# Designing a minibinder against Ala-tRNA(Pro) hydrolase

A phenylalanine on a loop of the target presents its aromatic ring to the binder, with a leucine and an isoleucine close by and charged residues around them. The target is Ala-tRNA(Pro) hydrolase from Bacteroidales, possibly a single domain of it, and the binder is a 67-residue miniprotein. Every structure and outcome here is a computed prediction, untested by experiment.

Target sequence: MTREETVLNYLREHNIPFTNYNHPEGKTIEEAKRWWKEDGSVHCKNLFFRNHKGNKHYLVCFNCDYDLDIHELEHILKESLVSKGLPSCGKLSFASPERMMKYLGLKPGSVSPFGLINDEEHHVHLFLDENLKDAESLSFHPNDCRGTVVISREAFKQYLDGIGNTYEYIKLY

Starting binder: MKFKSAEELIRYLKEQAEYYAKRAKNDPEAAKLAEKYAGHAIVIEYAKEHIIIPEDIGEDFLDDVED

In silico complex, binder last:
Amino acid sequence: MTREETVLNYLREHNIPFTNYNHPEGKTIEEAKRWWKEDGSVHCKNLFFRNHKGNKHYLVCFNCDYDLDIHELEHILKESLVSKGLPSCGKLSFASPERMMKYLGLKPGSVSPFGLINDEEHHVHLFLDENLKDAESLSFHPNDCRGTVVISREAFKQYLDGIGNTYEYIKLY
Amino acid sequence: MKFKSAEELIRYLKEQAEYYAKRAKNDPEAAKLAEKYAGHAIVIEYAKEHIIIPEDIGEDFLDDVED
């Protein structure tokens, strides 16, 4: 079963509504936009990081129309963790391809919140752009960059609440 | 060590991967390093499309400790 098929079957088995379509890989967001359907959904930038010690991992998803630099992101994540009484991430590092595969079952270029389906220990913490709450629907890769899953705000909340990983909405910009 | 851009960092990583790949036939540790540097280069290639990597990016963003 492909990575995409695993995602779609998970959503169906858990009665989470979605639609999907396939397309070529877009190496840049500009290239990817040529293949996006005009459906009003918000597409996201998705990144996978580790803390300085390498024993905690974070998935960060935010509206693709906005830019952050890695120092700004690091500062924001540190403040959020400390404000909740959690250990700081320290120096934030990009997770290696080995860590992407180990914790999310993903390759570089296919990072998606649907990778949490593969995180059996619920190790990864998800940070979400708070402005995604205002989107009526969202678009993410189904763990394969040649596909797009479109999911309503309500269905995505159903996914998040059922997947078992911790998550939070934060102000990123 | 610090780099002026994501492109400079990627070039460095690819050069390291090539250096160790040439030595990998007779040295399993060099083979591991070649794969590690190539992997980091790929990660930065994709990451630079999603997040701004500033001019003073340090090697420490890549200090990946494997369990």

That phenylalanine is the target's Phe94. The starting binder lays its second helix against it, and the long loop that follows runs past the target's Ile70 toward Arg50 and Arg99. Each variant is built on the current lead, the best design so far, and compared with it. All swaps are in the binder.

## H50Q

H50Q is predicted to stabilize the complex. The binder's His50, on the second helix, packs against the target's Lys45 and Leu47. Glutamine keeps that packing, adds a hydrogen bond to the backbone of target Asn46, and bonds to Lys45 through its own backbone. A flexible amide may reach these polar groups more easily than a ring does. This variant becomes the current lead.

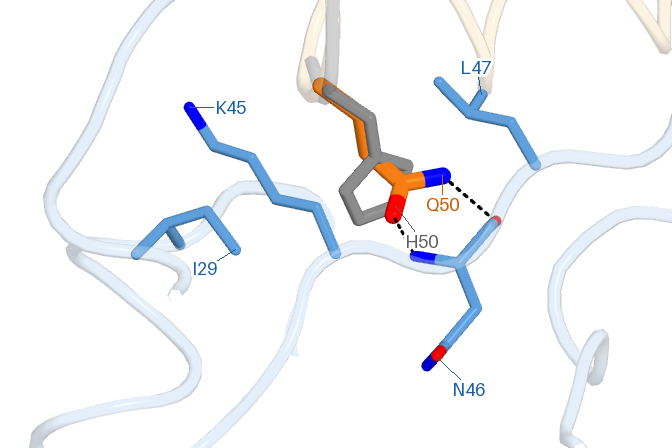
H50Q beside Ile29, Lys45, Asn46 and Leu47, with the old side chain in gray, the new one in orange and the target's residues in blue. Here and below, any dashes link polar atoms that lie close in one sampled model; a bond that most other predictions lack is treated as absent in the text.

## D64I

D64I makes no appreciable predicted difference. The binder's Asp64, near the end of the loop, forms salt bridges with the target's Arg50 and Arg99, whereas isoleucine finds no lasting partner. The bridges seem dispensable in this pose, perhaps because water competes well for such charges. The lead keeps Asp64.

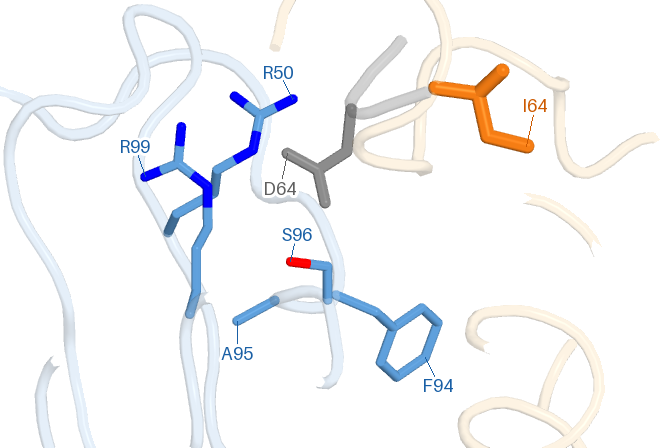
D64I near target Arg50, Ser96 and Arg99.

## V65I

V65I brings a predicted gain. Neither valine nor isoleucine at this loop position stays in contact with the target, but the neighbors change. Binder Asp63 gains a hydrogen bond to target His52, and binder Asp64 settles against target Ser96 and Arg99, while the backbone bond from binder Gln50 to target Lys45 disappears. The larger side chain may help indirectly by positioning the loop. The swap is carried forward.

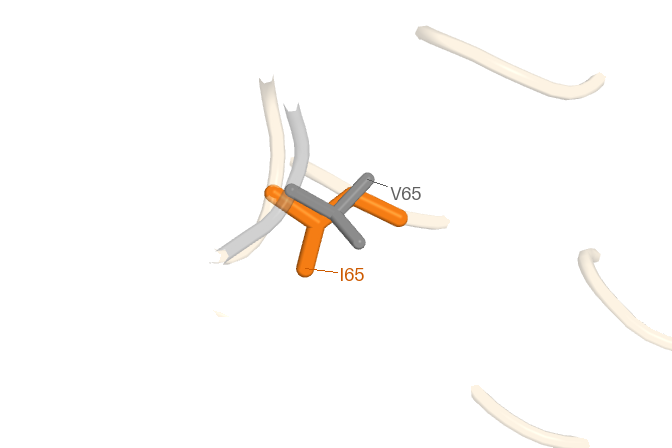
V65I, with no target residue close enough to be drawn.

## K36H

With K36H the result is a predicted loss. The binder's Lys36, on the second helix, only grazes the target's Glu98, and histidine has no persistent contact. Hydrogen bonds from the binder's loop to target His52, Ser93 and Ser96 also go. Lysine's positive charge may favor the glutamate even at a distance, though so faint a contact explains little. Lys36 stays.

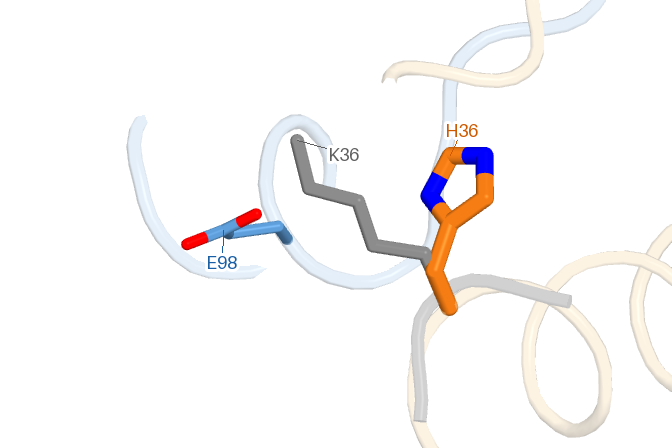
K36H near target Glu98.

## E49D

Predicted stability is essentially unchanged by E49D. The binder's Glu49, late in the second helix, rests on the target's Thr28. Aspartate does too, and adds a hydrogen bond to the backbone of target Ile29, while binder Asp63 loses its bond to target His52. Either acid appears acceptable, and the lead retains glutamate.

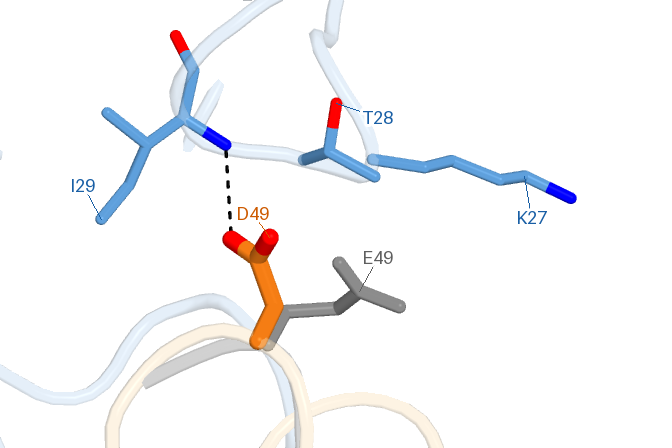
E49D alongside target Lys27, Thr28 and Ile29.

## I51M

I51M is predicted to destabilize the complex. The binder's Ile51, just past the helix, nestles among the target's Leu47, Leu68, Asp69, Ile70, Leu73 and Phe94. Methionine keeps most of these, trading Leu73 for Phe49, but the backbone hydrogen bond between binder Ile52 and target Ile70 is lost. This largely hydrophobic patch may prefer a compact, branched side chain to a long, flexible one. Ile51 remains.

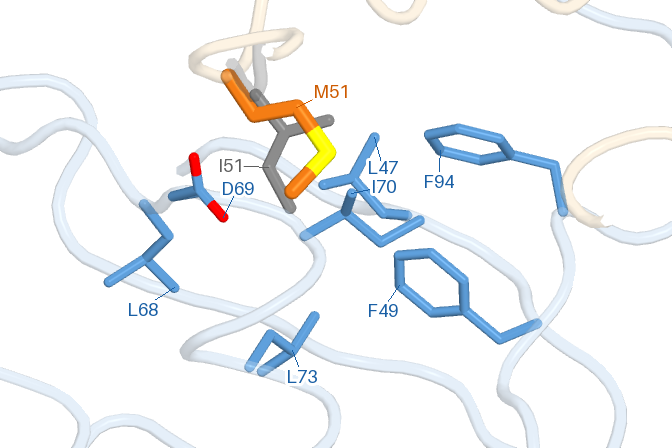
I51M among target Leu47, Phe49, Leu68, Ile70, Leu73 and Phe94.

## V43Q

V43Q produces a large predicted loss. From the second helix, the binder's Val43 packs against the target's Phe94, Pro97 and Met100. Glutamine keeps Pro97 and bonds to the backbone of target Ala95, but gives up Phe94 and Met100, and several hydrogen bonds from the binder's loop vanish. The new bond probably cannot repay the cost of placing an amide on a nonpolar surface. The swap is dropped.

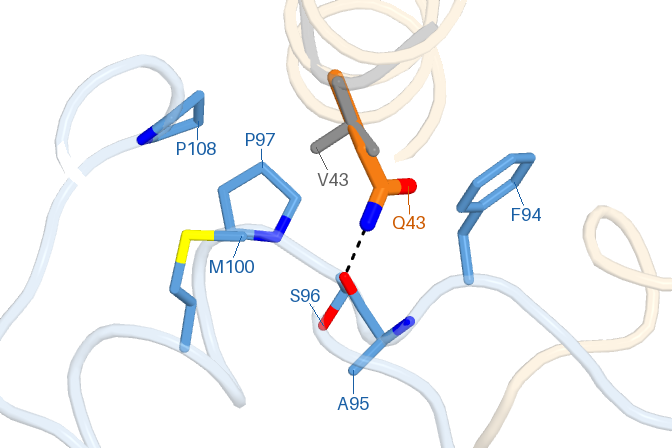
V43Q facing target Phe94, Ala95, Pro97 and Met100.

## E49K/I51M

Together, E49K/I51M are predicted to destabilize the complex severely. Binder Lys49 leans on target Thr28 as the glutamate did. Binder Met51 again exchanges target Leu73 for Phe49, and now also leaves Asp69, while binder Gln50 loses its bond to the backbone of target Asn46. Since I51M alone costs less, the charge reversal seems to add harm, possibly through the target's nearby lysines, although no direct repulsion appears. Neither swap is kept.

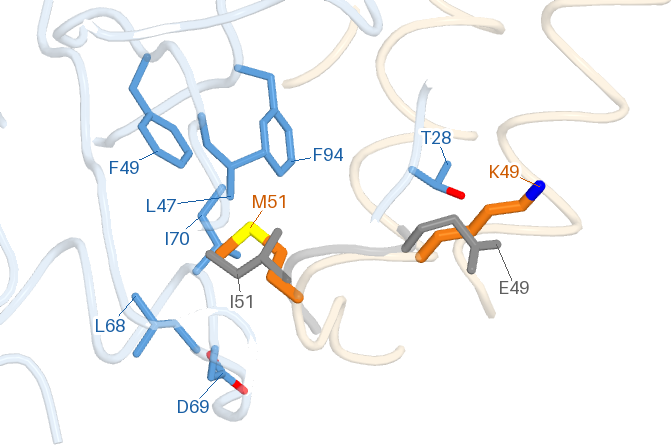
E49K/I51M with target Thr28, Leu47, Phe49, Ile70 and Phe94.

## I52M

I52M yields neither a predicted gain nor a loss. The binder's Ile52, in the loop, lies along the target's Asp67, Leu68 and Asp69 and makes backbone-to-backbone hydrogen bonds with Leu68 and Ile70. Methionine loses the Asp67 contact but preserves the bonds. A position held through its main chain plausibly has more freedom in its side chain. The current lead stands.

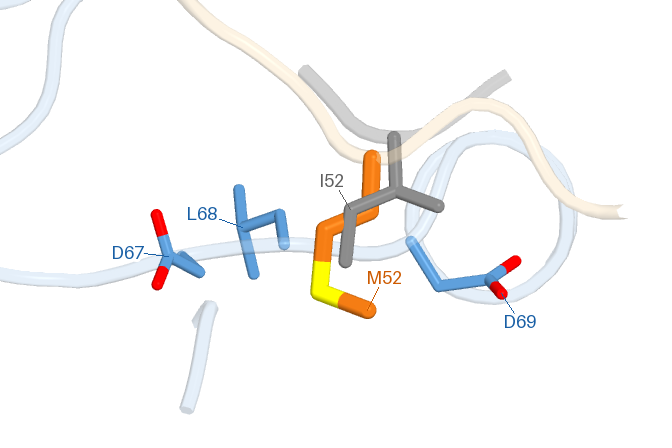
I52M along target Asp67, Leu68 and Asp69.

## I44M/Y46R

The pair I44M/Y46R gives a predicted loss. Both positions are on the binder's second helix, and Met44 packs against target Phe94 as isoleucine did. Binder Tyr46 hydrogen-bonds to target Glu25 and covers Pro108 and Gly109. Arginine forms a salt bridge with Glu25 and bonds to the backbone of target Lys27, but leaves Pro108. Losing the ring's packing on proline may matter, though the swaps cannot be separated. Both are discarded.

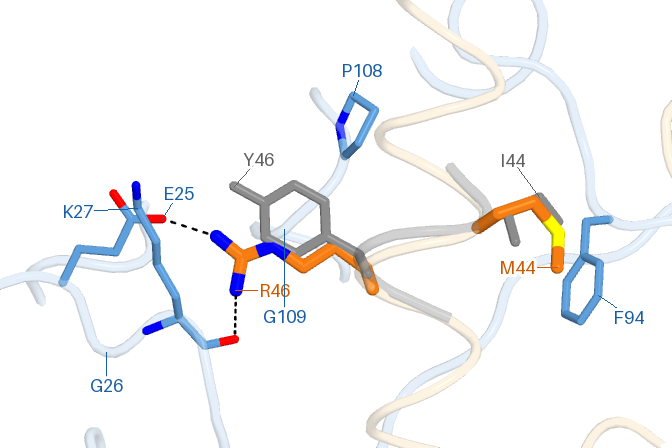
I44M/Y46R near target Glu25, Lys27, Phe94, Pro108 and Gly109.

## Y46N/E55N

Y46N/E55N is predicted to destabilize the complex. The short Asn46 of the binder hydrogen-bonds to target Lys45 but gives up tyrosine's contacts with Glu25, Pro108 and Gly109. Binder position 55, in the loop, has no stable contact as either residue. As with arginine, new polar bonds accompany a departure from Pro108, which suggests that the ring is useful, although neither variant tests it alone. The lead is unchanged.

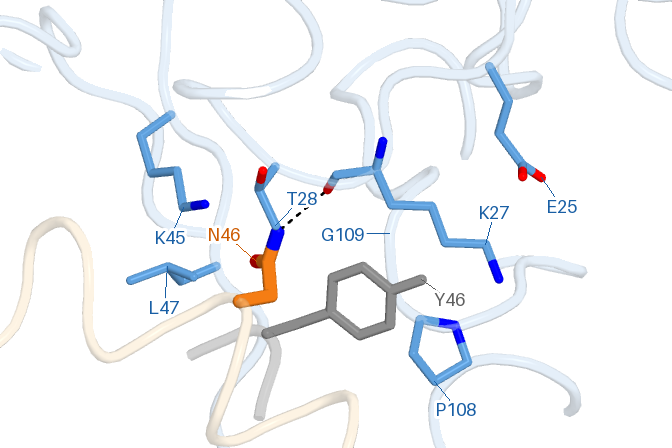
Y46N near target Glu25, Lys45, Pro108 and Gly109.

## I42E/I53E

A predicted gain follows from I42E/I53E. On the binder's second helix, Glu42 keeps isoleucine's packing on target Pro108 and adds a salt bridge to Lys27. In the loop, binder Glu53 gives up isoleucine's contact with target Phe94 and finds no regular replacement.

The pose also shifts. Binder Lys36, His40 and Tyr46 now pack on target Glu98, Pro97 and Thr28, respectively, while binder Ile44 leaves target Phe94. Glutamate suits a spot where its carbons can meet a proline and its charge a lysine, but the gain belongs to the pair and the new pose together. This variant is now the current lead.

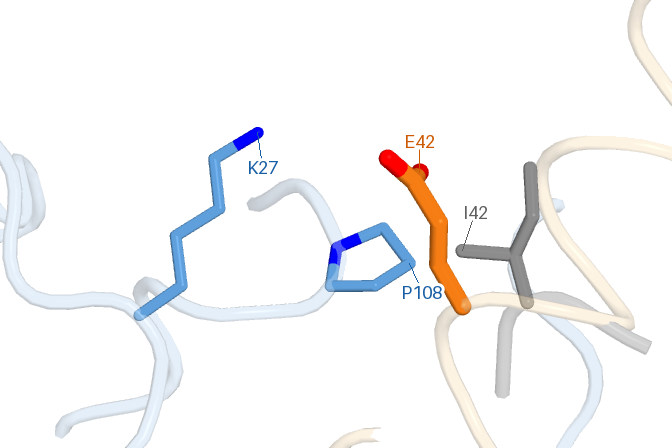
I42E beside target Lys27 and Pro108.

## F61V

F61V registers as a predicted loss. The binder's Phe61 reaches from the loop to lie across the target's Phe94, Ala95 and Ser96, and valine holds none of these contacts. New salt bridges from binder Asp56 to target Lys91 and from binder Asp64 to target Arg50 do not compensate. Valine is probably too short to cover this surface, so Phe61 stays.

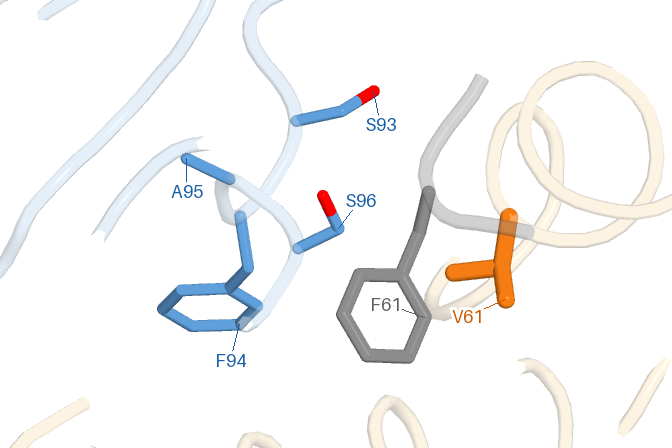
F61V opposite target Ser93, Phe94, Ala95 and Ser96.

## V43L/Q50K

V43L/Q50K is predicted to destabilize the complex greatly. In the current lead, binder Val43 packs on target Pro97 and Pro108. Binder Gln50 packs on target Leu47, Asp67 and Ile70, and hydrogen-bonds to Asp67 and the backbone of Leu68. The variant cannot be placed reliably, so its contacts are unknown. Leucine might crowd the prolines, or lysine might fit the amide's site poorly, but neither can be singled out. Both are set aside.

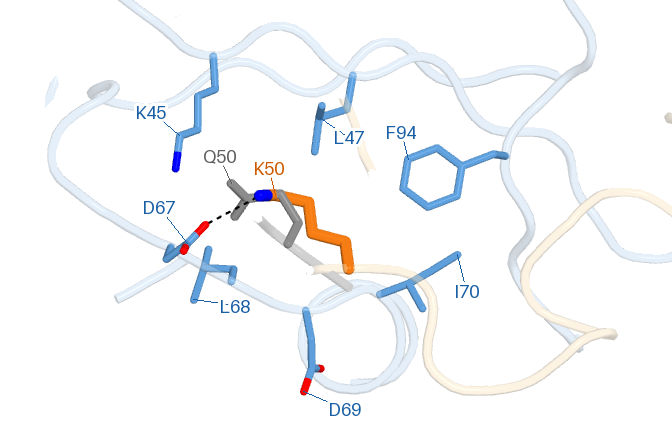
Q50K near target Lys45, Leu47, Asp67, Leu68 and Ile70.

## E42W/A47L

For E42W/A47L the predicted loss is large. Binder Trp42 spreads over target Lys27, Thr28, Pro108 and Gly109 but cannot form glutamate's salt bridge. Further along the helix, binder Leu47 touches target Phe94, as alanine did. The pose moves, and the salt bridge between binder Glu49 and target Lys45 breaks. Added bulk at either position may displace the helix, and the lead takes neither swap.

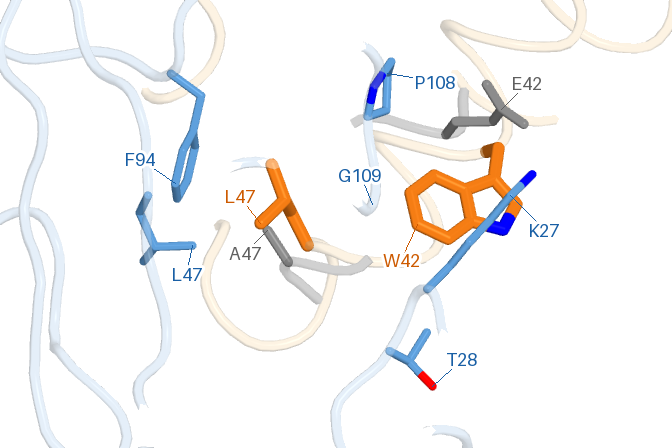
E42W/A47L against target Lys27, Thr28, Phe94, Pro108 and Gly109.

## F61Y/D64A

F61Y/D64A leads to a steep predicted loss. Binder Tyr61 retains phenylalanine's packing, adds target Pro97 and bonds to the backbone of Ala95. Binder Ala64 loses aspartate's hydrogen bond to target Ser96 and salt bridge to Arg99, though it also removes a charge close to Glu98. Replacing Asp64 with isoleucine was neutral in the earlier pose, so the acid may matter more now, or the tyrosine hydroxyl may be hard to accommodate. The contacts do not settle which, and neither swap is adopted.

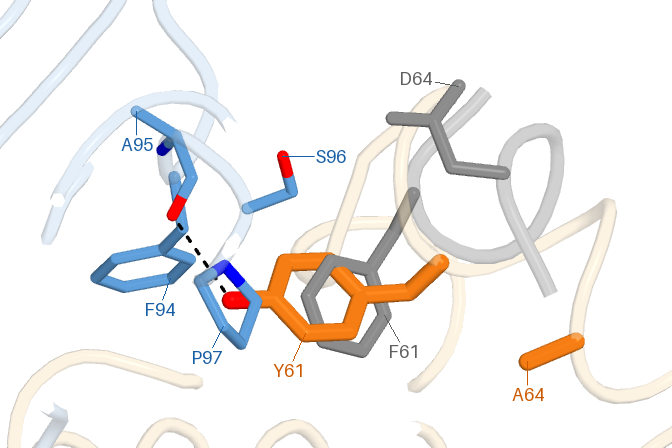
F61Y/D64A near target Phe94, Ala95, Ser96 and Pro97, with the old binder laid onto the new pose.

## I57E

I57E is predicted to destabilize the complex sharply. The binder's Ile57, in the loop, makes a backbone-to-backbone hydrogen bond with target Phe94, and with glutamate no trustworthy pose emerges. Glutamate has the same backbone groups, so that bond alone does not explain the result. Another charge in an already acidic loop may disturb its shape. Ile57 is retained.

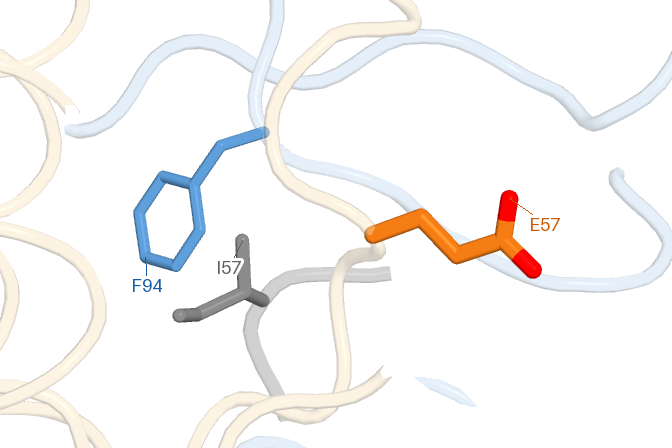
I57E near target Phe94, with the variant laid onto the earlier design's pose.

## The final design

The best design overall carries I42E/H50Q/I53E/V65I. It shows a large predicted gain over the start, and its interface is modelled with confidence.

Final binder: MKFKSAEELIRYLKEQAEYYAKRAKNDPEAAKLAEKYAGHAEVIEYAKEQIIEPEDIGEDFLDDIED

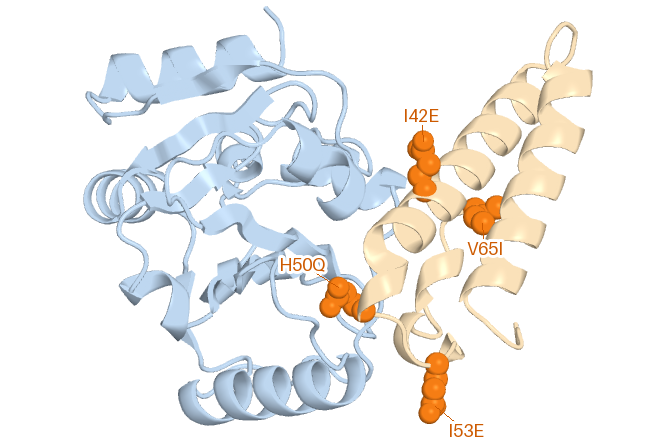
The whole final complex, with the target in pale blue, the binder in pale orange and the side chains that differ from the start as orange spheres.

## What this target wants from a binder

The predictions favor a nonpolar center on target Phe94, covered by binder Ala47, Ile51 and Phe61 and flanked by the backbone bond from Ile57. They prefer isoleucine to methionine at binder position 51, phenylalanine to valine at 61, and a small hydrophobic valine at 43, against the target's prolines. Binder Tyr46 over target Pro108 and Gly109 also looks worth keeping, though it was only changed in pairs.

At the rim, the predictions favor polar residues with suitable partners: binder Gln50 by target Asp67 and Leu68, Lys36 by target Glu98, and an acid at binder position 49. Binder Glu42, facing target Lys27, is supported only together with Glu53. Binder Ile65 is favored without steady target contact, and position 52 tolerated methionine in the earlier pose.

The clearest things to avoid in the binder are glutamine at 43 and glutamate at 57. The combinations E49K/I51M, V43L/Q50K, E42W/A47L and F61Y/D64A are also strongly disfavored. Where a swap trades away packing on the target's Phe94 or Pro108, a new hydrogen bond or salt bridge generally does not rescue predicted stability.